Designing a nanobody against a WGR domain-containing protein

A glutamate near the end of a helix marks this site, offering a negative charge beside a stretch of largely nonpolar surface. It belongs to a WGR domain-containing protein from Bradyrhizobium valentinum, and the sequence here may be just one domain of that protein. The binder is a nanobody of 116 residues. Every structure and every verdict on binding below comes from computation, with no experiment behind it.

Target sequence: MRSADVQEGFYYEKANRRGWLRLAVKVRGDTVTYIDFTGIGECTGFGRWAQRRLTLAEARAEFPREVAKISEQIAIVSAKAEATNFRARHS

Starting nanobody: QVQLVESGGGLVQPGGRLRLSCAASGFSDFILKMQWYRQSPGTERELVAAIYLYVLTTDYGDSVKGRFTISRDNAKTTVYLEMNSLKPEDTATYYCSAIDLNGQYWGRGTQVTVSS

Modelled complex:
């Protein structure tokens, strides 16, 4: 698919590798920030990497273990951001 | 400008229910997790509920498990706390928090008072 068609908040399955998922979390031009089983990553040409787009419901139904690993990485990234950055209240 | 705006607080009798909302705006990064905390005067702020927005995993404080439910809207801009079977010990200021790649942000809070 085209990199311009990548949408934040969807899961993408790697071309030619069943079950390798990336959750797209930020799209800026041709650059996509994603989370996969190894953690947070960034790349260009994400559309050539991806075979198909999945909603959370679809990804959880077809690849429950892989979604669980991404959930673990989201928790790790969240805890790291929480520990290192802001202590002040904002409104 | 990042903002978190809580609403839905108020006065309710024991056994009652309330629904809190937290509207998020101005985030330039993806929000990973949203949370509800509460604090009574003279106590430490305690976690009430958390939701990881893109995996919908939830977590709850022990004292509210089974009574409170955290959820999000489809637009991913608002998180809710449904509070049922409210007790006097649930009386507190309830704060929304959000975590993105840059850090943690807090709302101003909304008051919940449970009194007969």
């Amino acid at each position: 698919m085209r990199s311009a068609d990548v949408q934040e908040g969807f899961y993408y399955e790697k071309a030619n590798r069943r079950g390798w998922l990336r959750l797209a979390v930020k799209v800026r031009g041709d650059t996509v920030t994603y989370i996969d089983f190894t953690g947070i990553g960034e790349c260009t040409g994400f559309g050539r990497w991806a075979q198909r787009r999945l909603t959370l419901a679809e990804a959880r139904a077809e690849f429950p273990r892989e979604v669980a690993k991404i959930s673990e990485q989201i928790a790790i990234v969240s805890a790291k951001a929480e520990a290192t950055n802001f202590r002040a209240r904002h409104s | 400008q990042v903002q978190l705006v809580e609403s839905g607080g108020g006065l309710v009798q024991p056994g009652g229910r309330l629904r809190l909302s937290c509207a998020a705006s101005g985030f330039s990064d993806f929000i990973l997790k949203m949370q509800w905390y509460r604090q009574s005067p003279g106590t430490e702020r305690e976690l009430v509920a958390a939701i990881y927005l893109y995996v919908l995993t939830t977590d709850y404080g022990d004292s509210v498990k089974g009574r409170f439910t955290i959820s999000r809207d489809n637009a991913k801009t608002t998180v809710y706390l449904e509070m049922n079977s409210l007790k006097p010990e649930d009386t507190a200021t309830y704060y929304c928090s959000a975590i993105d790649l840059n850090g943690q942000y807090w709302g101003r809070g909304t008051q919940v008072t449970v009194s007969s």

Residues are numbered sequentially along each chain, without an antibody numbering scheme. That glutamate is target E82, and in the starting model it forms a salt bridge with binder K33. Each step makes one swap in the template, meaning the best design so far, and is judged against it.

1. Q: What does L56W, in the binder's CDR2, do to binding? A: It is expected to hurt. The binder's leucine rests against a helix residue of the target that happens also to be L56. With tryptophan there, the model yields no reliable pose. The large ring may not fit where the leucine does, but without a trustworthy structure that is a guess. The starting design remains the template.

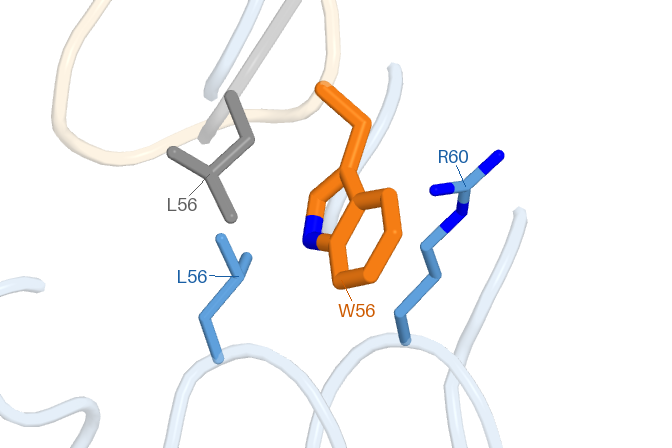
L56W near target L56 and R60, with the old side chain in gray, the new one in orange and the target's residues in blue. Throughout, dashed lines are the polar contacts of just the one model drawn; a bond that most other predictions lack is treated as absent in the text.

2. Q: How does the design fare with Y52R, also in CDR2? A: This swap is expected to hurt binding. Binder Y52 lies against target I74 and A75, a nonpolar patch on a helix, whereas arginine only grazes them. A flat aromatic ring probably covers this patch better than a flexible chain ending in a charge. The template keeps Y52.

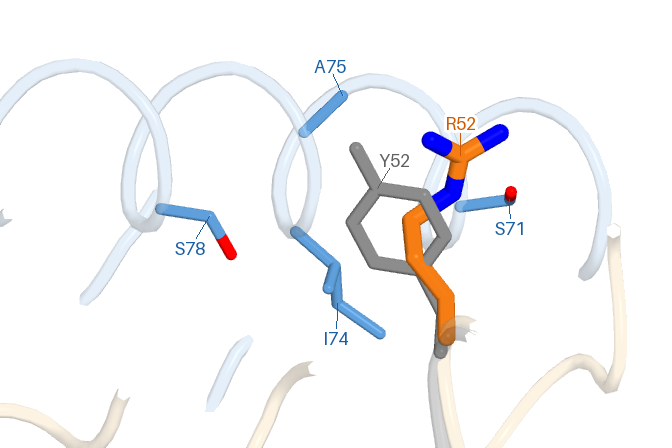
Y52R beside target S71, I74, A75 and S78.

3. Q: In CDR1, what follows from S28V? A: Binding is expected to stay about the same. Binder S28 has a backbone hydrogen bond with target K26, while valine makes only glancing contact with target K26 and R28. Losing that bond at no evident cost suggests that it contributes little. The swap is not carried forward.

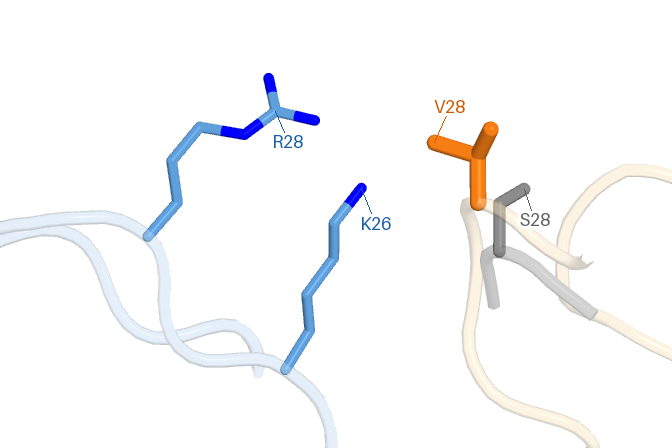
S28V with target K26 and R28.

4. Q: What is the effect of Y54W in CDR2? A: It is expected to help. The binder's tyrosine sits against target G9 and L23. Tryptophan keeps G9, gives up L23 and reaches E8 and V25. Glycine has no side chain, so it leaves a strand's surface open to a flat ring, and the broader tryptophan plausibly covers more of that surface. W54 joins the template.

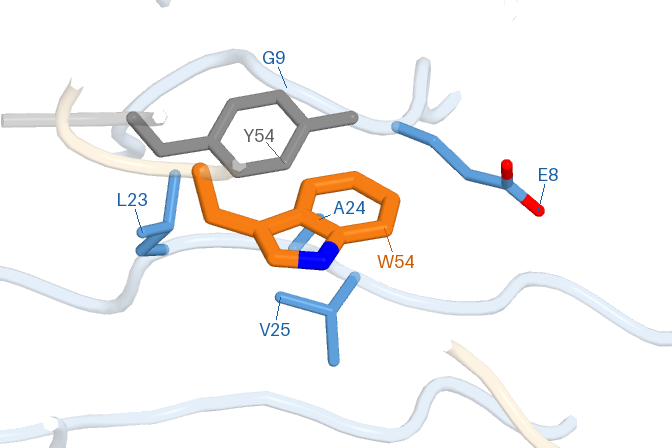
Y54W among target E8, G9, L23, A24 and V25.

5. Q: What happens with D100W in CDR3? A: The swap is expected to hurt badly. Both aspartate and tryptophan merely brush target A81, so the added bulk gains nothing locally. The pose shifts, however: binder W54 loses target E8 and V25, and binder F30 trades target T33 for G9. The damage seems to come from that displacement, though the contacts at position 100 do not reveal its cause. D100 stays.

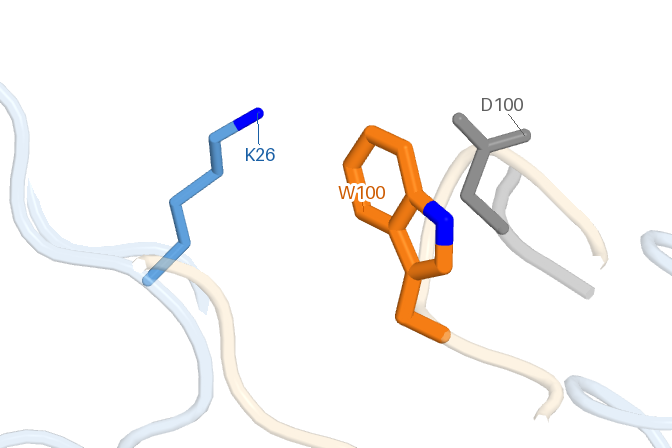
D100W shown with target K26.

6. Q: One position along, how does L101R turn out? A: This one is expected to help. Leucine and arginine both lie against target I40, since arginine's long carbon chain can also meet a nonpolar side chain. Elsewhere, binder F30 gains contact with I40, and binder Q104 loses a backbone hydrogen bond with target N85. The arginine shows no salt bridge, so these contacts do not clearly account for the gain. R101 is carried forward alongside W54.

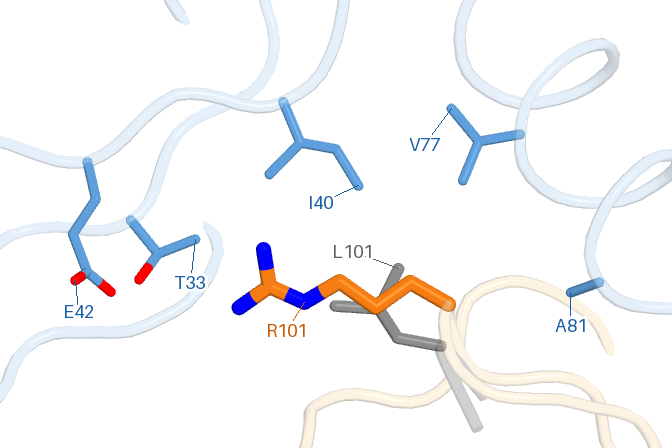
L101R with target T33, I40, E42, V77 and A81.

7. Q: What does Q104N, a shortening of this CDR3 side chain by one carbon, do? A: The change is expected to help binding. Like the glutamine, asparagine rests against target E82 and makes backbone-to-backbone hydrogen bonds with target T84 and F86. It also adds a hydrogen bond to target N85. Other binder residues gain too: L4 pairs its backbone with that of target R89, Q35 hydrogen-bonds to E82, and W106 meets N85. The shorter amide may let the binder settle more closely along this target strand. The template now holds W54, R101 and N104.

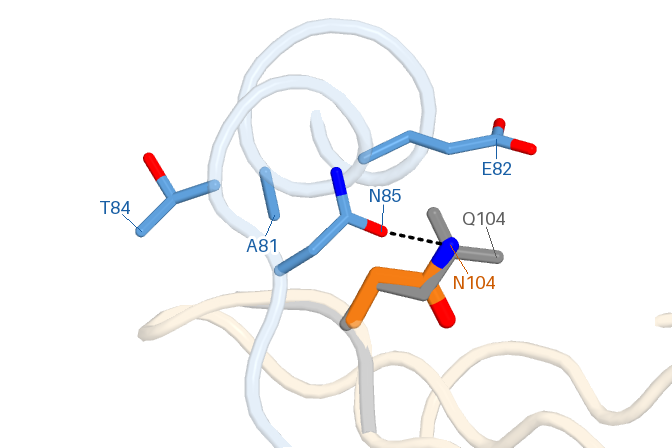
Q104N next to target A81, E82, T84 and N85.

8. Q: Back in CDR1, what comes of L32Q? A: It is expected to hurt a great deal. Binder L32 meets target V77, one nonpolar side chain against another. With glutamine the nanobody takes a different pose, in which the new residue touches target V25 and hydrogen-bonds to its backbone. An amide probably suits the V77 surface poorly, and the new bond does not make up for the rearrangement. The template keeps L32.

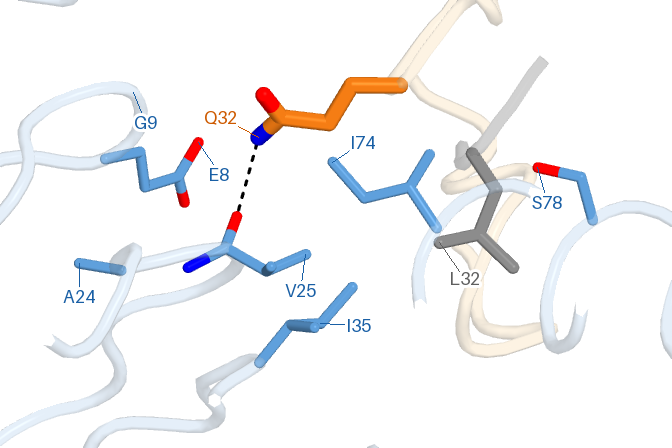
L32Q with target E8, G9, A24, V25, I35, I74 and S78.

9. Q: How does N104R in CDR3 compare with the template? A: Arginine here is expected to hurt. It touches target E82 and N85 and forms a salt bridge with E82, but the asparagine's hydrogen bond to N85 and its backbone bonds with T84 and F86 disappear. At the binder's N-terminus, Q1 and V2 also lose their hold on target R89. The strand pairing appears to be worth more than the added charge pair, and N104 stays.

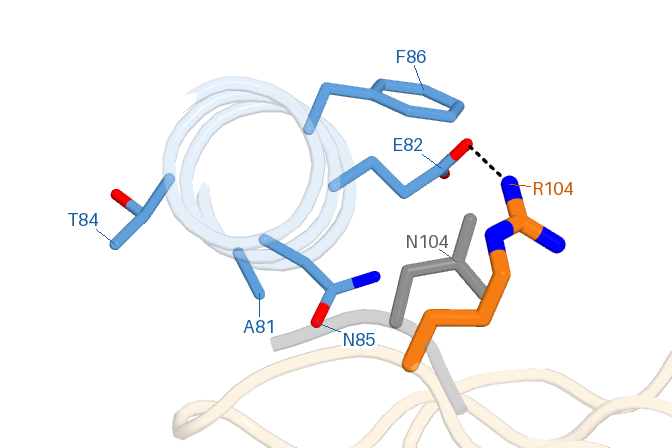
N104R beside target A81, E82, T84, N85 and F86.

10. Q: What about Y105L, the next residue in CDR3? A: The swap is expected to hurt binding. Binder Y105 lies against target F86, while leucine contacts target R89 instead. Binder Q1 and V2 lose their contacts with R89 as well. An aromatic ring is probably the better partner for the phenylalanine, and it may help keep the nearby N-terminus in place. Y105 is retained.

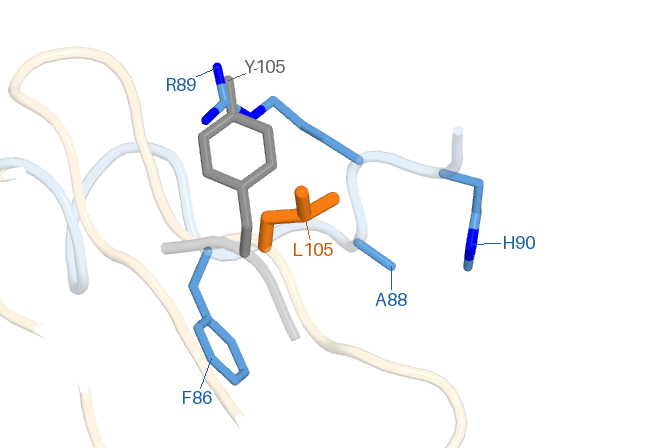
Y105L with target F86, A88, R89 and H90.

11. Q: What results from I99L, which exchanges a CDR3 residue for its isomer? A: This is expected to hurt severely. Binder I99 sits against target S78 and E82. Leucine keeps both and adds A81, and binder W54 gains target L23, yet binder Q1 and V2 come away from target R89. That same loss accompanies milder setbacks, so the contacts do not explain the size of this one. Isoleucine branches closer to the backbone, which may matter for the shape of the loop. I99 stays.

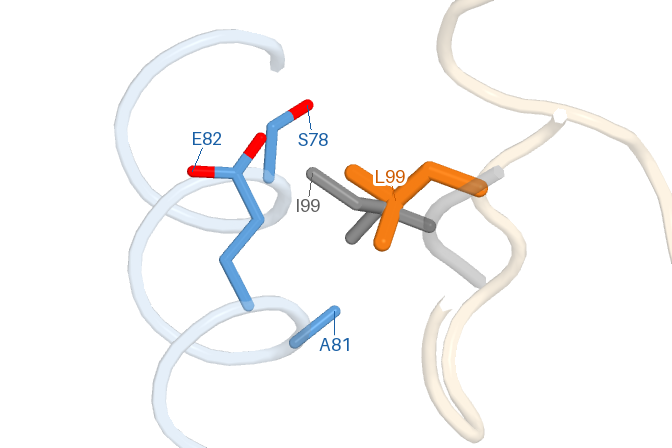
I99L against target S78, A81 and E82.

12. Q: What does R101I in CDR3 do? A: It is expected to hurt. Binder R101 rests against target I40, whereas isoleucine only skims I40, V77 and A81. Binder D29 gains a salt bridge with target K26, but binder L4 loses its backbone bond with target R89, and binder R108 its hydrogen bond to target H90. Since leucine also reaches I40, isoleucine's poor contact may be a matter of shape. Neither nonpolar residue matches arginine, which remains in the template.

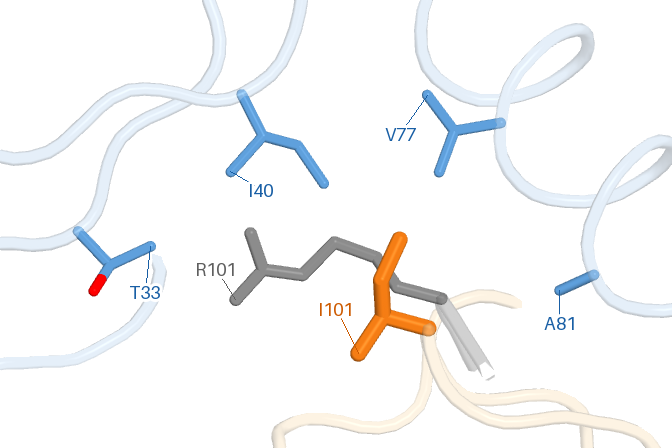
R101I with target T33, I40, V77 and A81.

13. Q: How does G103D, also in CDR3, affect the design? A: Aspartate is expected to hurt binding. Binder G103 lightly touches target A81, T84 and F86, and aspartate is just as loosely engaged with A81 and N85. Binder L32 gains target I74 and binder N104 presses closer to N85, but binder Q1 and V2 let go of target R89. Glycine may allow a backbone bend that aspartate resists, or the acid may be unwelcome near target E82. The template keeps G103.

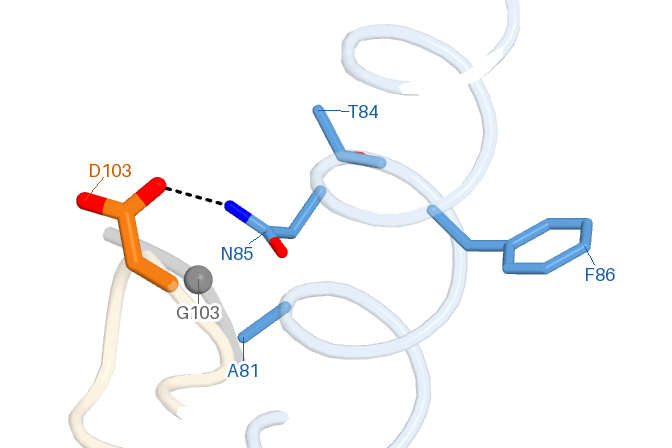
G103D near target A81, T84, N85 and F86.

14. Q: Returning to CDR2, what is the outcome of W54Q? A: The swap is expected to hurt. Of the tryptophan's target partners, E8, G9 and V25, glutamine keeps only V25. Binder L32 and N104 gain contact with target S78 and N85 respectively, while binder Q1 and L4 lose hydrogen bonds with target R89. A narrow polar side chain apparently cannot cover the surface as the ring does. W54 stays.

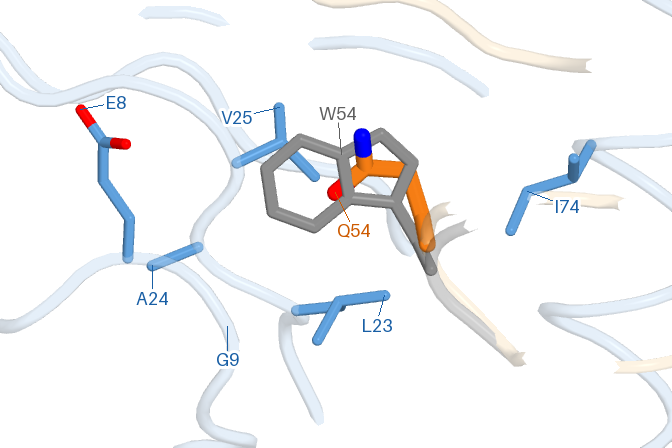
W54Q among target E8, G9, L23, A24, V25 and I74.

15. Q: And W54N, at the same position? A: This is expected to hurt greatly. Where tryptophan spans target E8, G9 and V25, asparagine scarcely reaches V25. Backbone hydrogen bonds are also lost between binder L4 and target R89, and between binder S28 and target K26. Tryptophan outdoes tyrosine here and the shorter amide fares worse than the longer, which suggests that this spot rewards size and coverage. The template is unchanged.

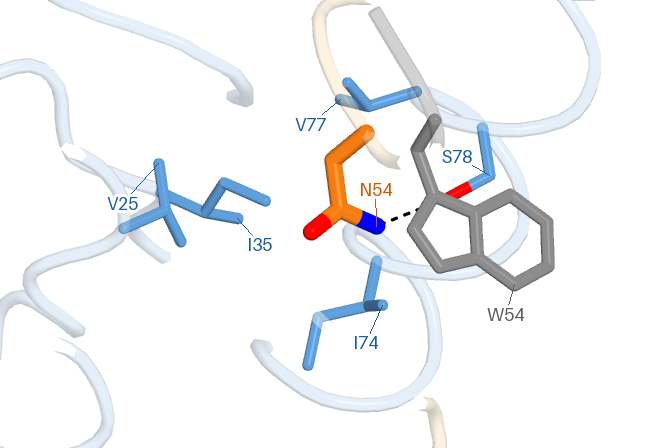
W54N, with the old binder laid onto the new pose, near target V25, I35, I74, V77 and S78.

16. Q: What does N104F do in CDR3? A: It is expected to hurt heavily. Phenylalanine still touches target E82, but its side chain cannot hydrogen-bond to target N85, and the backbone bonds with T84 and F86 vanish. Binder Q1 and V2 lose target R89 too. Both amides tried here preserve the strand pairing, while arginine and phenylalanine break it, so the position probably needs a compact polar residue. N104 stays.

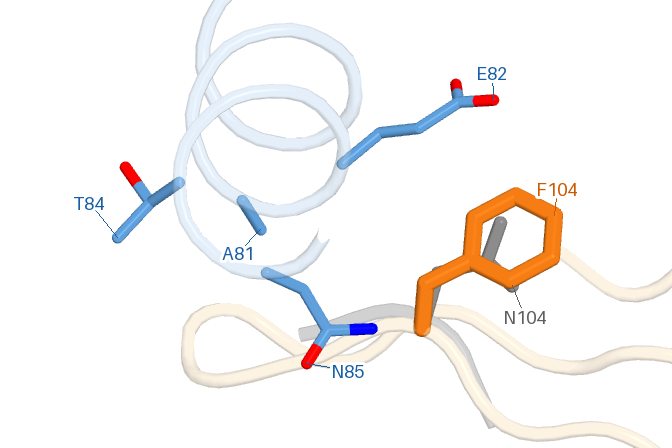
N104F beside target A81, E82, T84 and N85.

The best design overall carries Y54W, L101R and Q104N. It is predicted to bind far better than the starting nanobody, and its modelled interface is a confident one.

Final nanobody: QVQLVESGGGLVQPGGRLRLSCAASGFSDFILKMQWYRQSPGTERELVAAIYLWVLTTDYGDSVKGRFTISRDNAKTTVYLEMNSLKPEDTATYYCSAIDRNGNYWGRGTQVTVSS

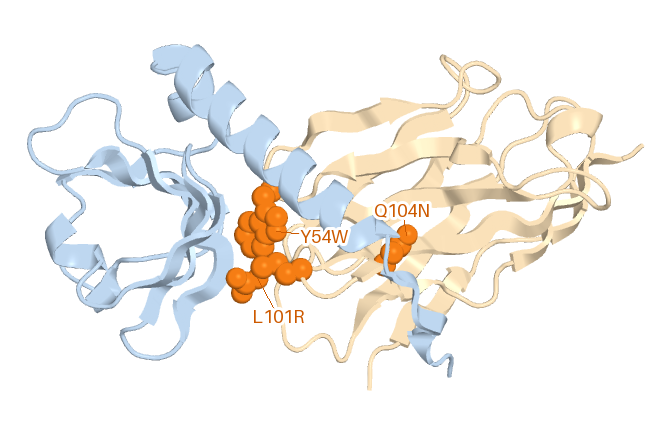
The whole final complex, with the target in pale blue, the binder in pale orange and the side chains that differ from the start as orange spheres.

What does this target want from a binder? The predictions favor backbone pairing along its strand from T84 to R89, supplied by binder N104 and W106 and the N-terminal V2 and L4. Position 104 does best with a short amide that also bonds to target N85, with G103 before it and the aromatic Y105 against target F86. Target E82 is met by binder K33 and Q35, although neither was varied.

Elsewhere, the predictions favor a large aromatic at binder position 54 over target E8, G9 and V25, and arginine at 101 against target I40. Along the helices they prefer binder Y52 at target I74 and A75, L32 at V77, I99 at S78 and E82, and L56 at the target's own L56. Position 28 accepts serine or valine. They argue against tryptophan at 56 or 100, amides at 32 or 54, arginine at 52, aspartate at 103, leucine at 99 or 105, and any bulky residue at 104 that costs the strand pairing, even when it brings a salt bridge.